# Nanobody mutations at the helical face of a DUF2249 protein

The binding site on the DUF2249 domain-containing protein from Pseudomonadota posed a problem of mixed chemistry. Its helices and loops placed prolines and hydrophobic side chains beside acidic and basic ones, so a binder had to cover nonpolar surface without burying unpaired charges.

Target sequence: MNMPIVDARGLEPPEPFEHAMEALANLQAGEQFTLLLDRMPHPLLRLLERDGYRHDVSFRDDGCVAILIGRP

Starting nanobody (VHH) sequence: EVQLLESGGGLVQPGGSLRLSCAASGFTISKYLMSWVRQAPGKGPEWVSAIWGYIDSTDYADSVKGRFTISRDNSKNTLYLQMNSLRAEDTAVYYCAKADLYDDIGFGYRGQGTLVTVSS

A model of the two together, with the target as the first chain:
């Protein structure tokens, strides 16, 4: 089964925000997705930690930020 | 063009209340991370509160939690900050900011500010 990928690289505001928030709002318990962004999203990471989401940040070969986000 | 216009500031006694408004134009506030940031005289900016677009998630600095409430009215494209139980330490110029996924202080997209003075 393919893991969902939300690719917001290269998009202009507000599209990266819209894509990320739509995915987060639709995320069900036990589900996860990978978010691809051009830069480190410090405010989003703070929200994820505050609300108890699992998150794992990594950098891809092209220098973009990949965040695996899961709902417990 | 993006414009933010804060209002509702003024002089208030300790323990009093004020409601700040931020009228936005040039963009839709429900699509962004919107925040309130304040700056006391001679100090750097201090993040106060934020509301996330698309989801009804709000967040507050520990110093204001339980006293301040952020909200928005999407039909008026307006952000609000209800401030209750005000203290002298809340004296500052308050700015609303259009933040983004990468920076929630958002000072590059803020209004001129509205002054709140809490004094007996």
């Amino acid at each position: 089964m393919n893991m969902p990928i939300v690719d917001a690289r290269g998009l202009e505001p507000p599209e990266p925000f819209e894509h990320a928030m739509e995915a987060l709002a639709n995320l069900q318990a036990g589900e996860q997705f990978t978010l691809l962004l051009d830069r480190m999203p410090h405010p989003l990471l703070r929200l994820l930690e505050r609300d108890g989401y699992r998150h794992d940040v990594s950098f891809r070969d092209d220098g973009c930020v990949a965040i695996l986000i899961g709902r417990p | 063009e993006v414009q933010l216009l804060e209002s509702g500031g003024g002089l208030v006694q300790p323990g009093g209340s004020l409601r700040l408004s931020c009228a936005a134009s040039g963009f839709t506030i429900s699509k962004y991370l919107m925040s309130w940031v304040r700056q006391a005289p001679g100090k750097g900016p201090e993040w106060v509160s934020a509301i996330w677009g698309y989801i009804d998630s709000t967040d507050y600095a520990d110093s204001v939690k339980g006293r301040f409430t952020i909200s928005r009215d999407n039909s008026k494209n307006t952000l609000y900050l209800q401030m209750n139980s005000l203290r002298a330490e809340d004296t500052a110029v308050y700015y609303c900011a259009k933040a983004d996924l990468y920076d929630d202080i958002g000072f590059g997209y803020r209004g001129q500010g509205t002054l709140v003075t809490v004094s007996s």

Binding was never measured; all structures and outcomes were computed predictions. Residues are numbered sequentially along each chain, without an antibody numbering scheme. Every mutation was made in the binder, on the current lead, which was replaced only when a mutant was predicted to be better.

## 1. K31W

K31, in CDR1, rested against target P14 and formed a salt bridge with E18. With K31W, predicted association was disfavored relative to the starting design. The mutant could not be placed reliably, and losing the salt bridge may have gone uncompensated in this background.

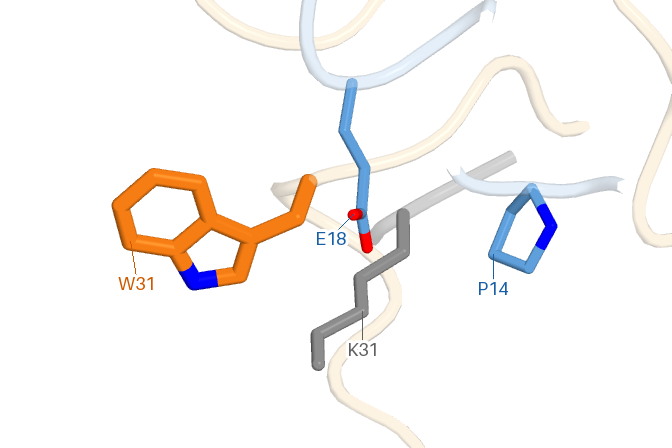
K31W is shown near target P14 and E18, with the old side chain gray, the new one orange and target residues blue. These views use one predicted model apiece and draw its polar contacts as dashes; the text goes by what most predictions agree on, which may be fewer bonds.

## 2. L33I + F107S

L33, in CDR1, grazed target F17 and P43, while F107, in CDR3, made no consistent contact. The mutant was predicted to perform better and became the current lead. I33 packed against target F17, and S107 remained unengaged. The β-branched side chain may have fitted the ring better, but neither mutation was tested alone.

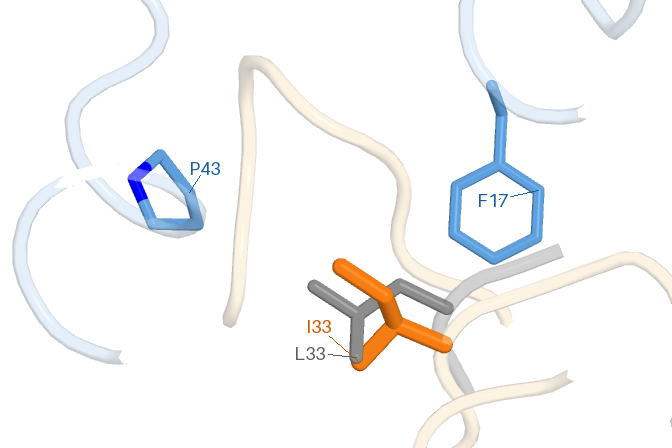
L33I is shown near target F17 and P43.

## 3. K31R

K31 was paired with target E18. K31R left the modelled interaction essentially undisturbed and was not adopted. Arginine formed the same salt bridge, suggesting that either positive side chain could serve.

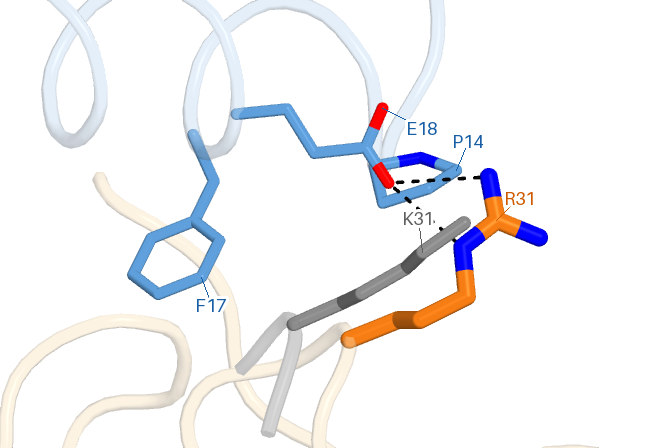
K31R is shown with target P14, F17 and E18.

## 4. L101T

L101, in CDR3, lay against target F17, L37 and L44. The L101T mutant was predicted to bind more weakly than the current lead. Its placement was uncertain, but the smaller, polar threonine was probably a poor match for this hydrophobic patch.

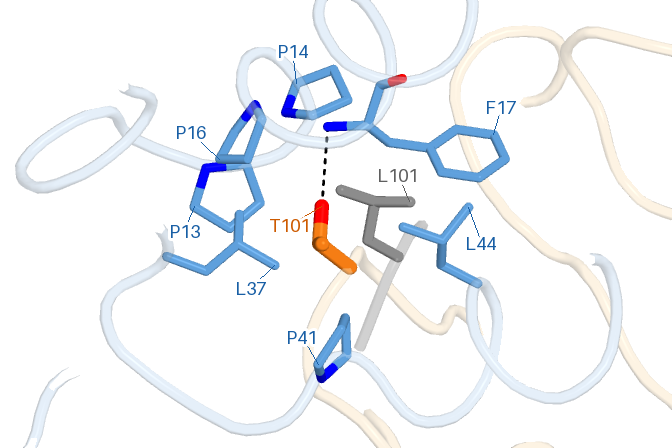
L101T is shown among target residues including F17, L37 and L44.

## 5. I55V + Y102K

I55, in CDR2, touched target M21, and Y102, in CDR3, lay along the target loop at R39, M40 and P41. Computed binding was far inferior to that of the current lead, and no dependable arrangement emerged. Valine's shorter reach, or a positive charge replacing a ring near target R39, could have been responsible.

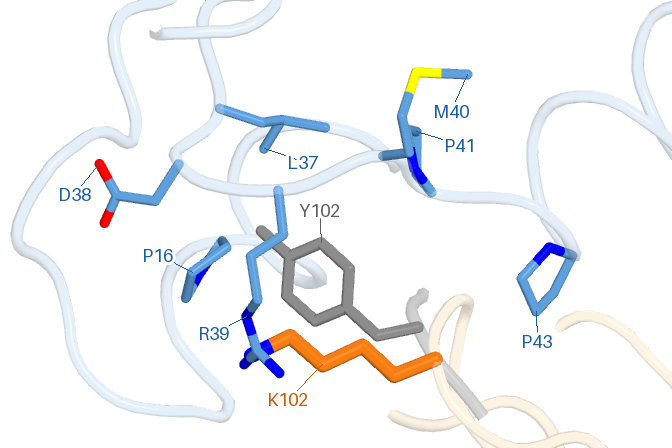
Y102K is shown overlaid on the earlier design's pose, near target R39, M40 and P41.

## 6. Y102T

Y102 covered target R39, M40 and P41. With Y102T alone, predicted association was disfavored relative to the current lead. The new contacts were unresolved, but threonine probably lacked the broad surface that tyrosine offered this loop.

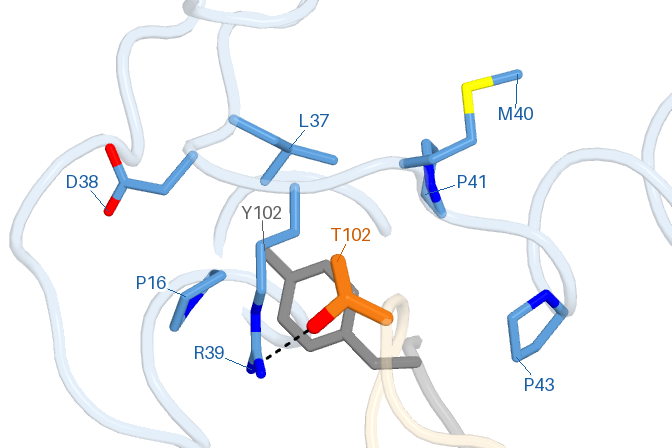
Y102T is shown beside the target loop containing R39, M40 and P41.

## 7. A99G

A99, in CDR3, had no persistent target contact. A99G was predicted to outperform the current lead and was carried forward. G99 likewise stayed clear of the target, although binder K31 gained packing against target P14. Glycine may have let the loops settle differently, but no contact of its own explained the gain.

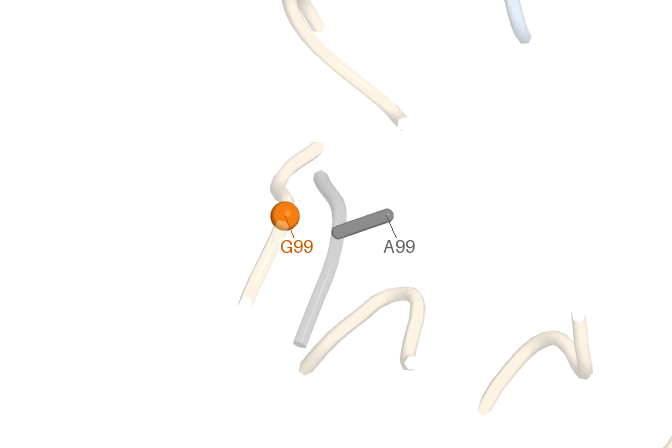
A99G is shown with no target residue close enough to draw.

## 8. S30K + K31W

In CDR1, S30 brushed target F17, while K31 touched P14 and formed a salt bridge with E18. Together, the mutations reinforced the predicted interaction, and both were kept. K30 remained marginal, whereas W31 spread across target P14, F17 and E18. Its broad ring plausibly compensated for the lost salt bridge. Because K31W alone had fared worse in the starting design, any benefit apparently depended on S30K, the intervening mutations or both.

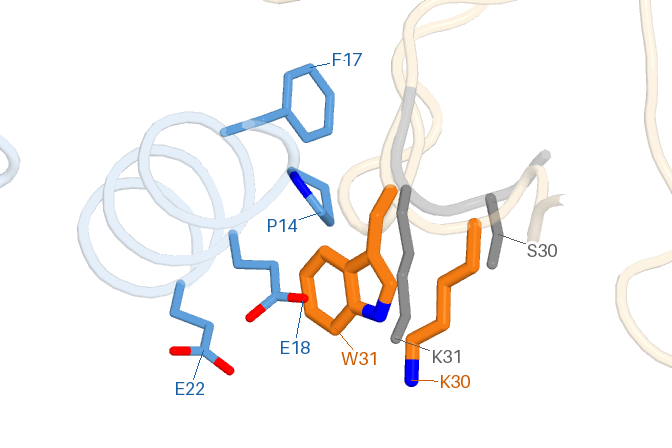
S30K + K31W is shown with target P14, F17, E18 and E22.

## 9. G53Y + D103N

G53, in CDR2, skimmed target F17 and M21, and D103, in CDR3, just reached P43. The mutant was predicted to bind far more weakly than the current lead and had no well-defined orientation. Tyrosine may have crowded the interface or strained a backbone suited to glycine, although D103N could also have contributed.

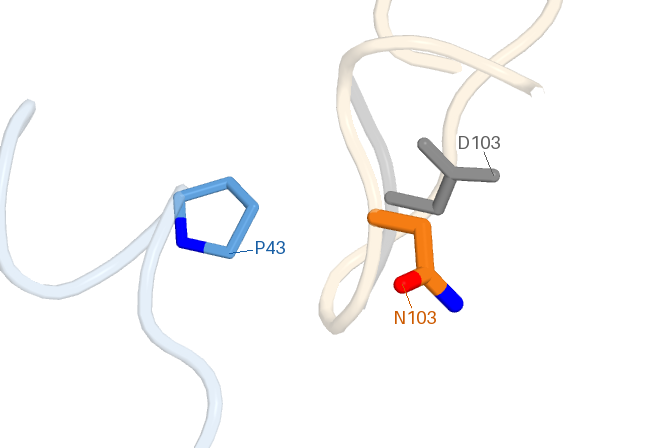
D103N is shown near target P43.

## 10. W52L + D100Y

W52, in CDR2, spanned target F17, M21, P43, L44 and L47, while D100, in CDR3, grazed P43. Modelled binding was far inferior to that of the current lead, with no reliable placement. Leucine probably could not cover the same hydrophobic area, but its effect was not separated from that of D100Y.

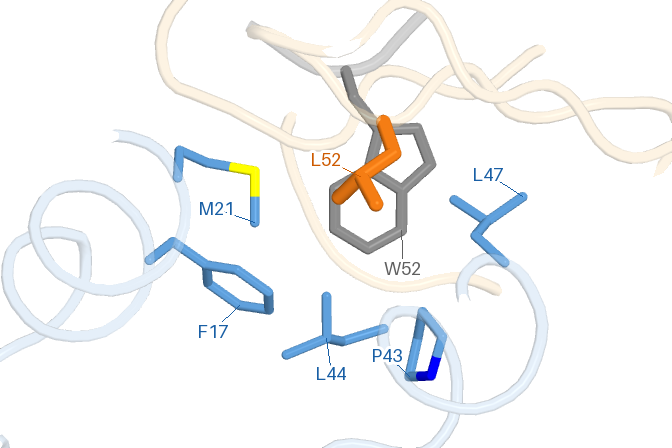
W52L is shown with target F17, M21, P43, L44 and L47.

## 11. I33V

I33 rested against target F17. With I33V, predicted association was favored, and this mutant became the current lead. Valine kept the same contact with one carbon fewer. It may have fitted more comfortably, though the contacts did not reveal why.

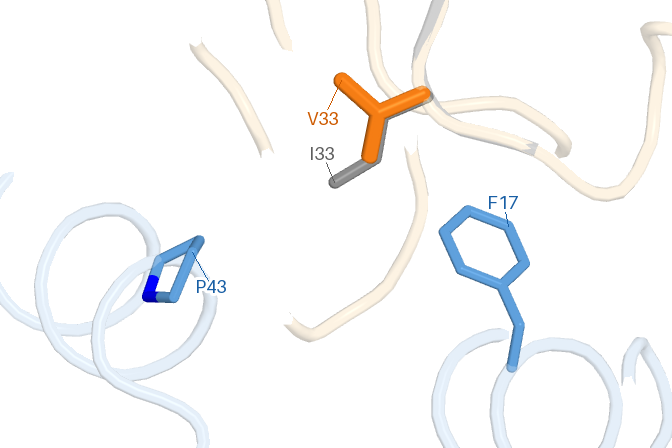
I33V is shown near target F17 and P43.

## 12. W52Y

W52 bridged target F17 and M21 on one helix and P43, L44 and L47 on another. W52Y was predicted to perform far worse than the current lead, and its binding geometry was uncertain. This single mutation suggested that aromatic character was insufficient without the size and shape of tryptophan's fused rings.

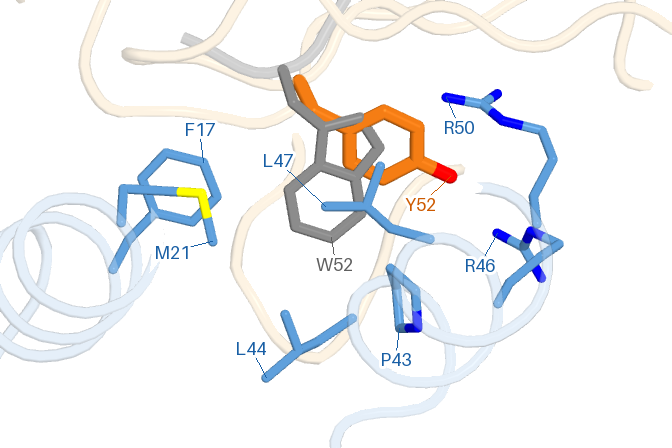
W52Y is shown among target residues including F17, M21, P43 and L47.

## 13. Y54G + L101F

Y54, in CDR2, covered target M21, E22 and A25, while L101 contacted P16, F17, L37 and L44. The pair severely undermined the modelled interaction. G54 kept only a glancing contact with target A25, and F101 exchanged P16 for A20 and M21. Removing the tyrosine ring was a likely cost, although the bulkier phenylalanine may also have disturbed the fit.

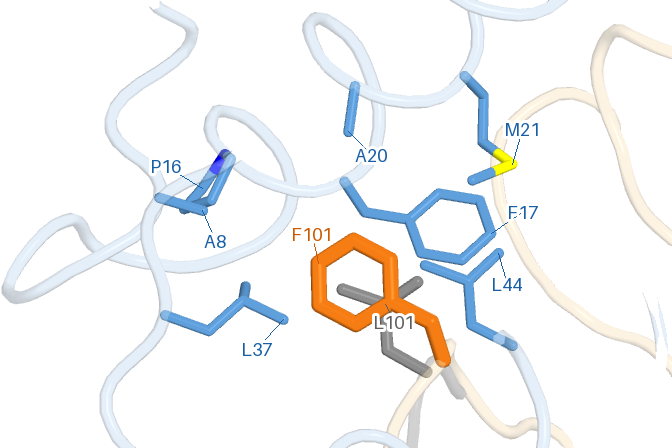
L101F is shown among target residues including F17, A20, M21, L37 and L44.

## 14. Y102Q + D104Y

Y102 lay along target R39, M40 and P41, while D104, also in CDR3, touched P43 and formed a salt bridge with R46. The mutant was predicted to bind far more weakly than the current lead and could not be positioned with confidence. Losing the ring at 102, the charge at 104 or both may have explained the decline.

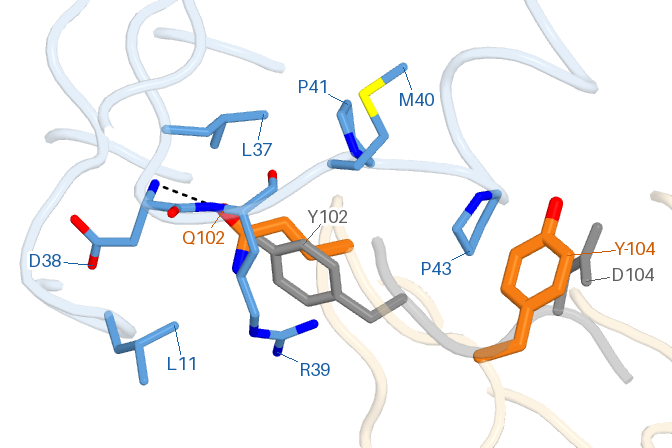
Y102Q + D104Y is shown near target R39, M40, P41 and P43.

## 15. I55L + L101F

I55 contacted target M21, A25 and L47, and L101 contacted P16, F17, L37 and L44. Computed binding was far inferior to that of the current lead, and the new contacts were unresolved. Both positions stayed hydrophobic, which pointed to shape as the problem. As in the earlier L101F mutant, neither mutation could be blamed individually.

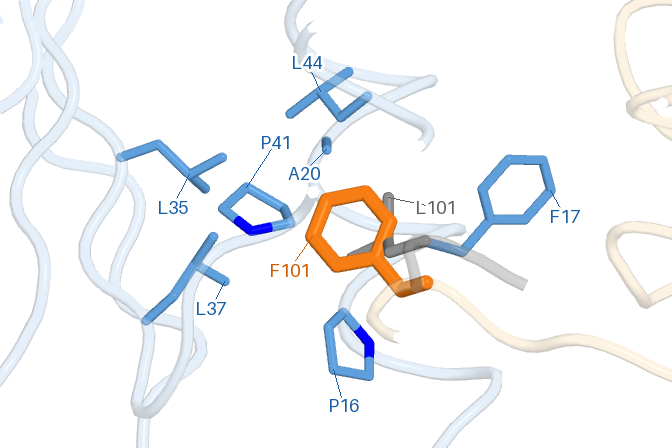
L101F is shown among target residues including P16, F17, L37 and L44.

## 16. Y54L

Y54 lay across target M21, E22 and A25. With Y54L, predicted association was disfavored relative to the current lead. Leucine retained target M21 and E22 but missed A25, and binder W31 lost its packing against target F17. The longer, flatter tyrosine probably covered the helix better and may have helped to position CDR1.

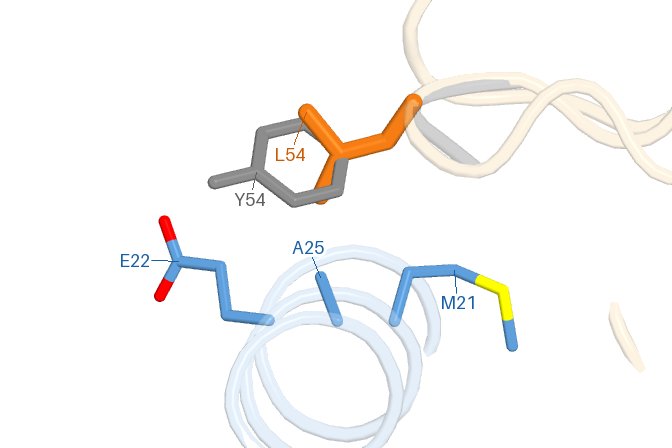
Y54L is shown with target M21, E22 and A25.

## 17. W31K + D103F

W31 covered target P14, F17, E18 and E22, while D103 only brushed P43. The mutant was predicted to perform far worse than the current lead and gave no dependable geometry. Restoring lysine may have sacrificed useful packing, but earlier leads had accommodated it, so D103F was also suspect.

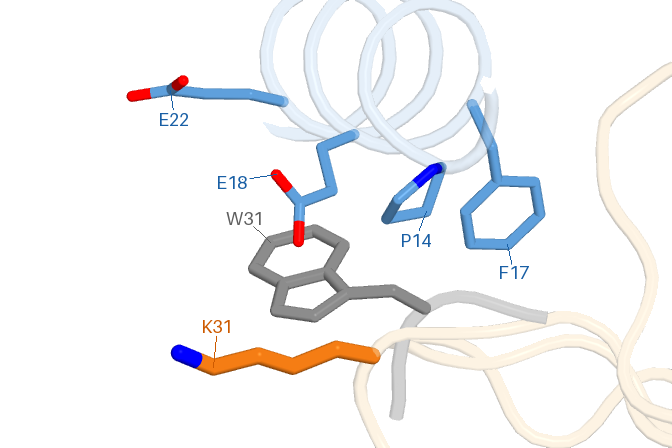
W31K is shown with target P14, F17, E18 and E22.

## 18. G53F + S57W

G53 skimmed target F17 and M21, while S57, also in CDR2, touched L47 and hydrogen-bonded to R50 and D51. The mutations severely undermined the predicted interaction. F53 found no lasting contact. W57 lay against target L47, L48 and Y53 and kept the bond to D51, but not to R50. Binder D59 shifted its packing from target R50 to L47, and binder W31 lost target F17 and E22. Added bulk at either position may have displaced the binder.

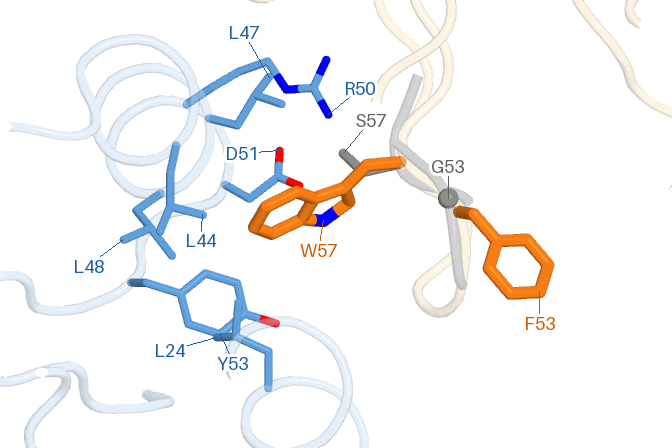
G53F + S57W is shown near target L47, L48, R50, D51 and Y53.

## The final design and the target's preferences

The best design was mutant 11, which carried S30K + K31W + L33V + A99G + F107S relative to the start. It was predicted to be far better than the starting nanobody, and its interface was modelled with confidence.

Final sequence: EVQLLESGGGLVQPGGSLRLSCAASGFTIKWYVMSWVRQAPGKGPEWVSAIWGYIDSTDYADSVKGRFTISRDNSKNTLYLQMNSLRAEDTAVYYCAKGDLYDDIGSGYRGQGTLVTVSS

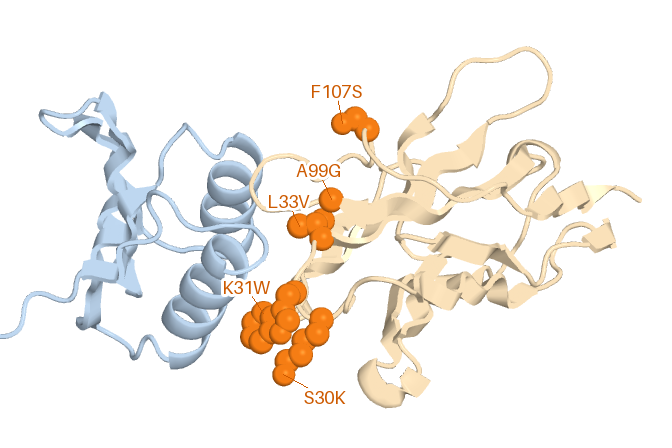
The final complex is shown with the target pale blue, the binder pale orange and side chains that differ from the start as orange spheres.

The predictions favored a closely fitted hydrophobic center, with tryptophan at binder position 52 spanning the target helices, leucine at 101 against target F17, L37 and L44, and a compact valine at 33 beside F17. Around it they favored broad rings: tyrosine at 54 along the helix, tyrosine at 102 on the loop and, in the later background with K30, tryptophan at 31. The final design also retained I55 against target M21, A25 and L47. Its polar edge paired binder D59 and D104 with target R50 and R46, supported by hydrogen bonds from binder S57 and the T58 backbone, although these contacts were not tested individually.

The predictions argued against smaller side chains at binder positions 52, 54, 101 and 102. Evidence from double mutants alone also disfavored bulky residues at 53 and 57, reshaping 55, phenylalanine at 101 and replacing the CDR3 aspartates. Overall, they favored preserving the central packing and charge pairs while adjusting CDR1 and making small changes, such as A99G, just outside the interface.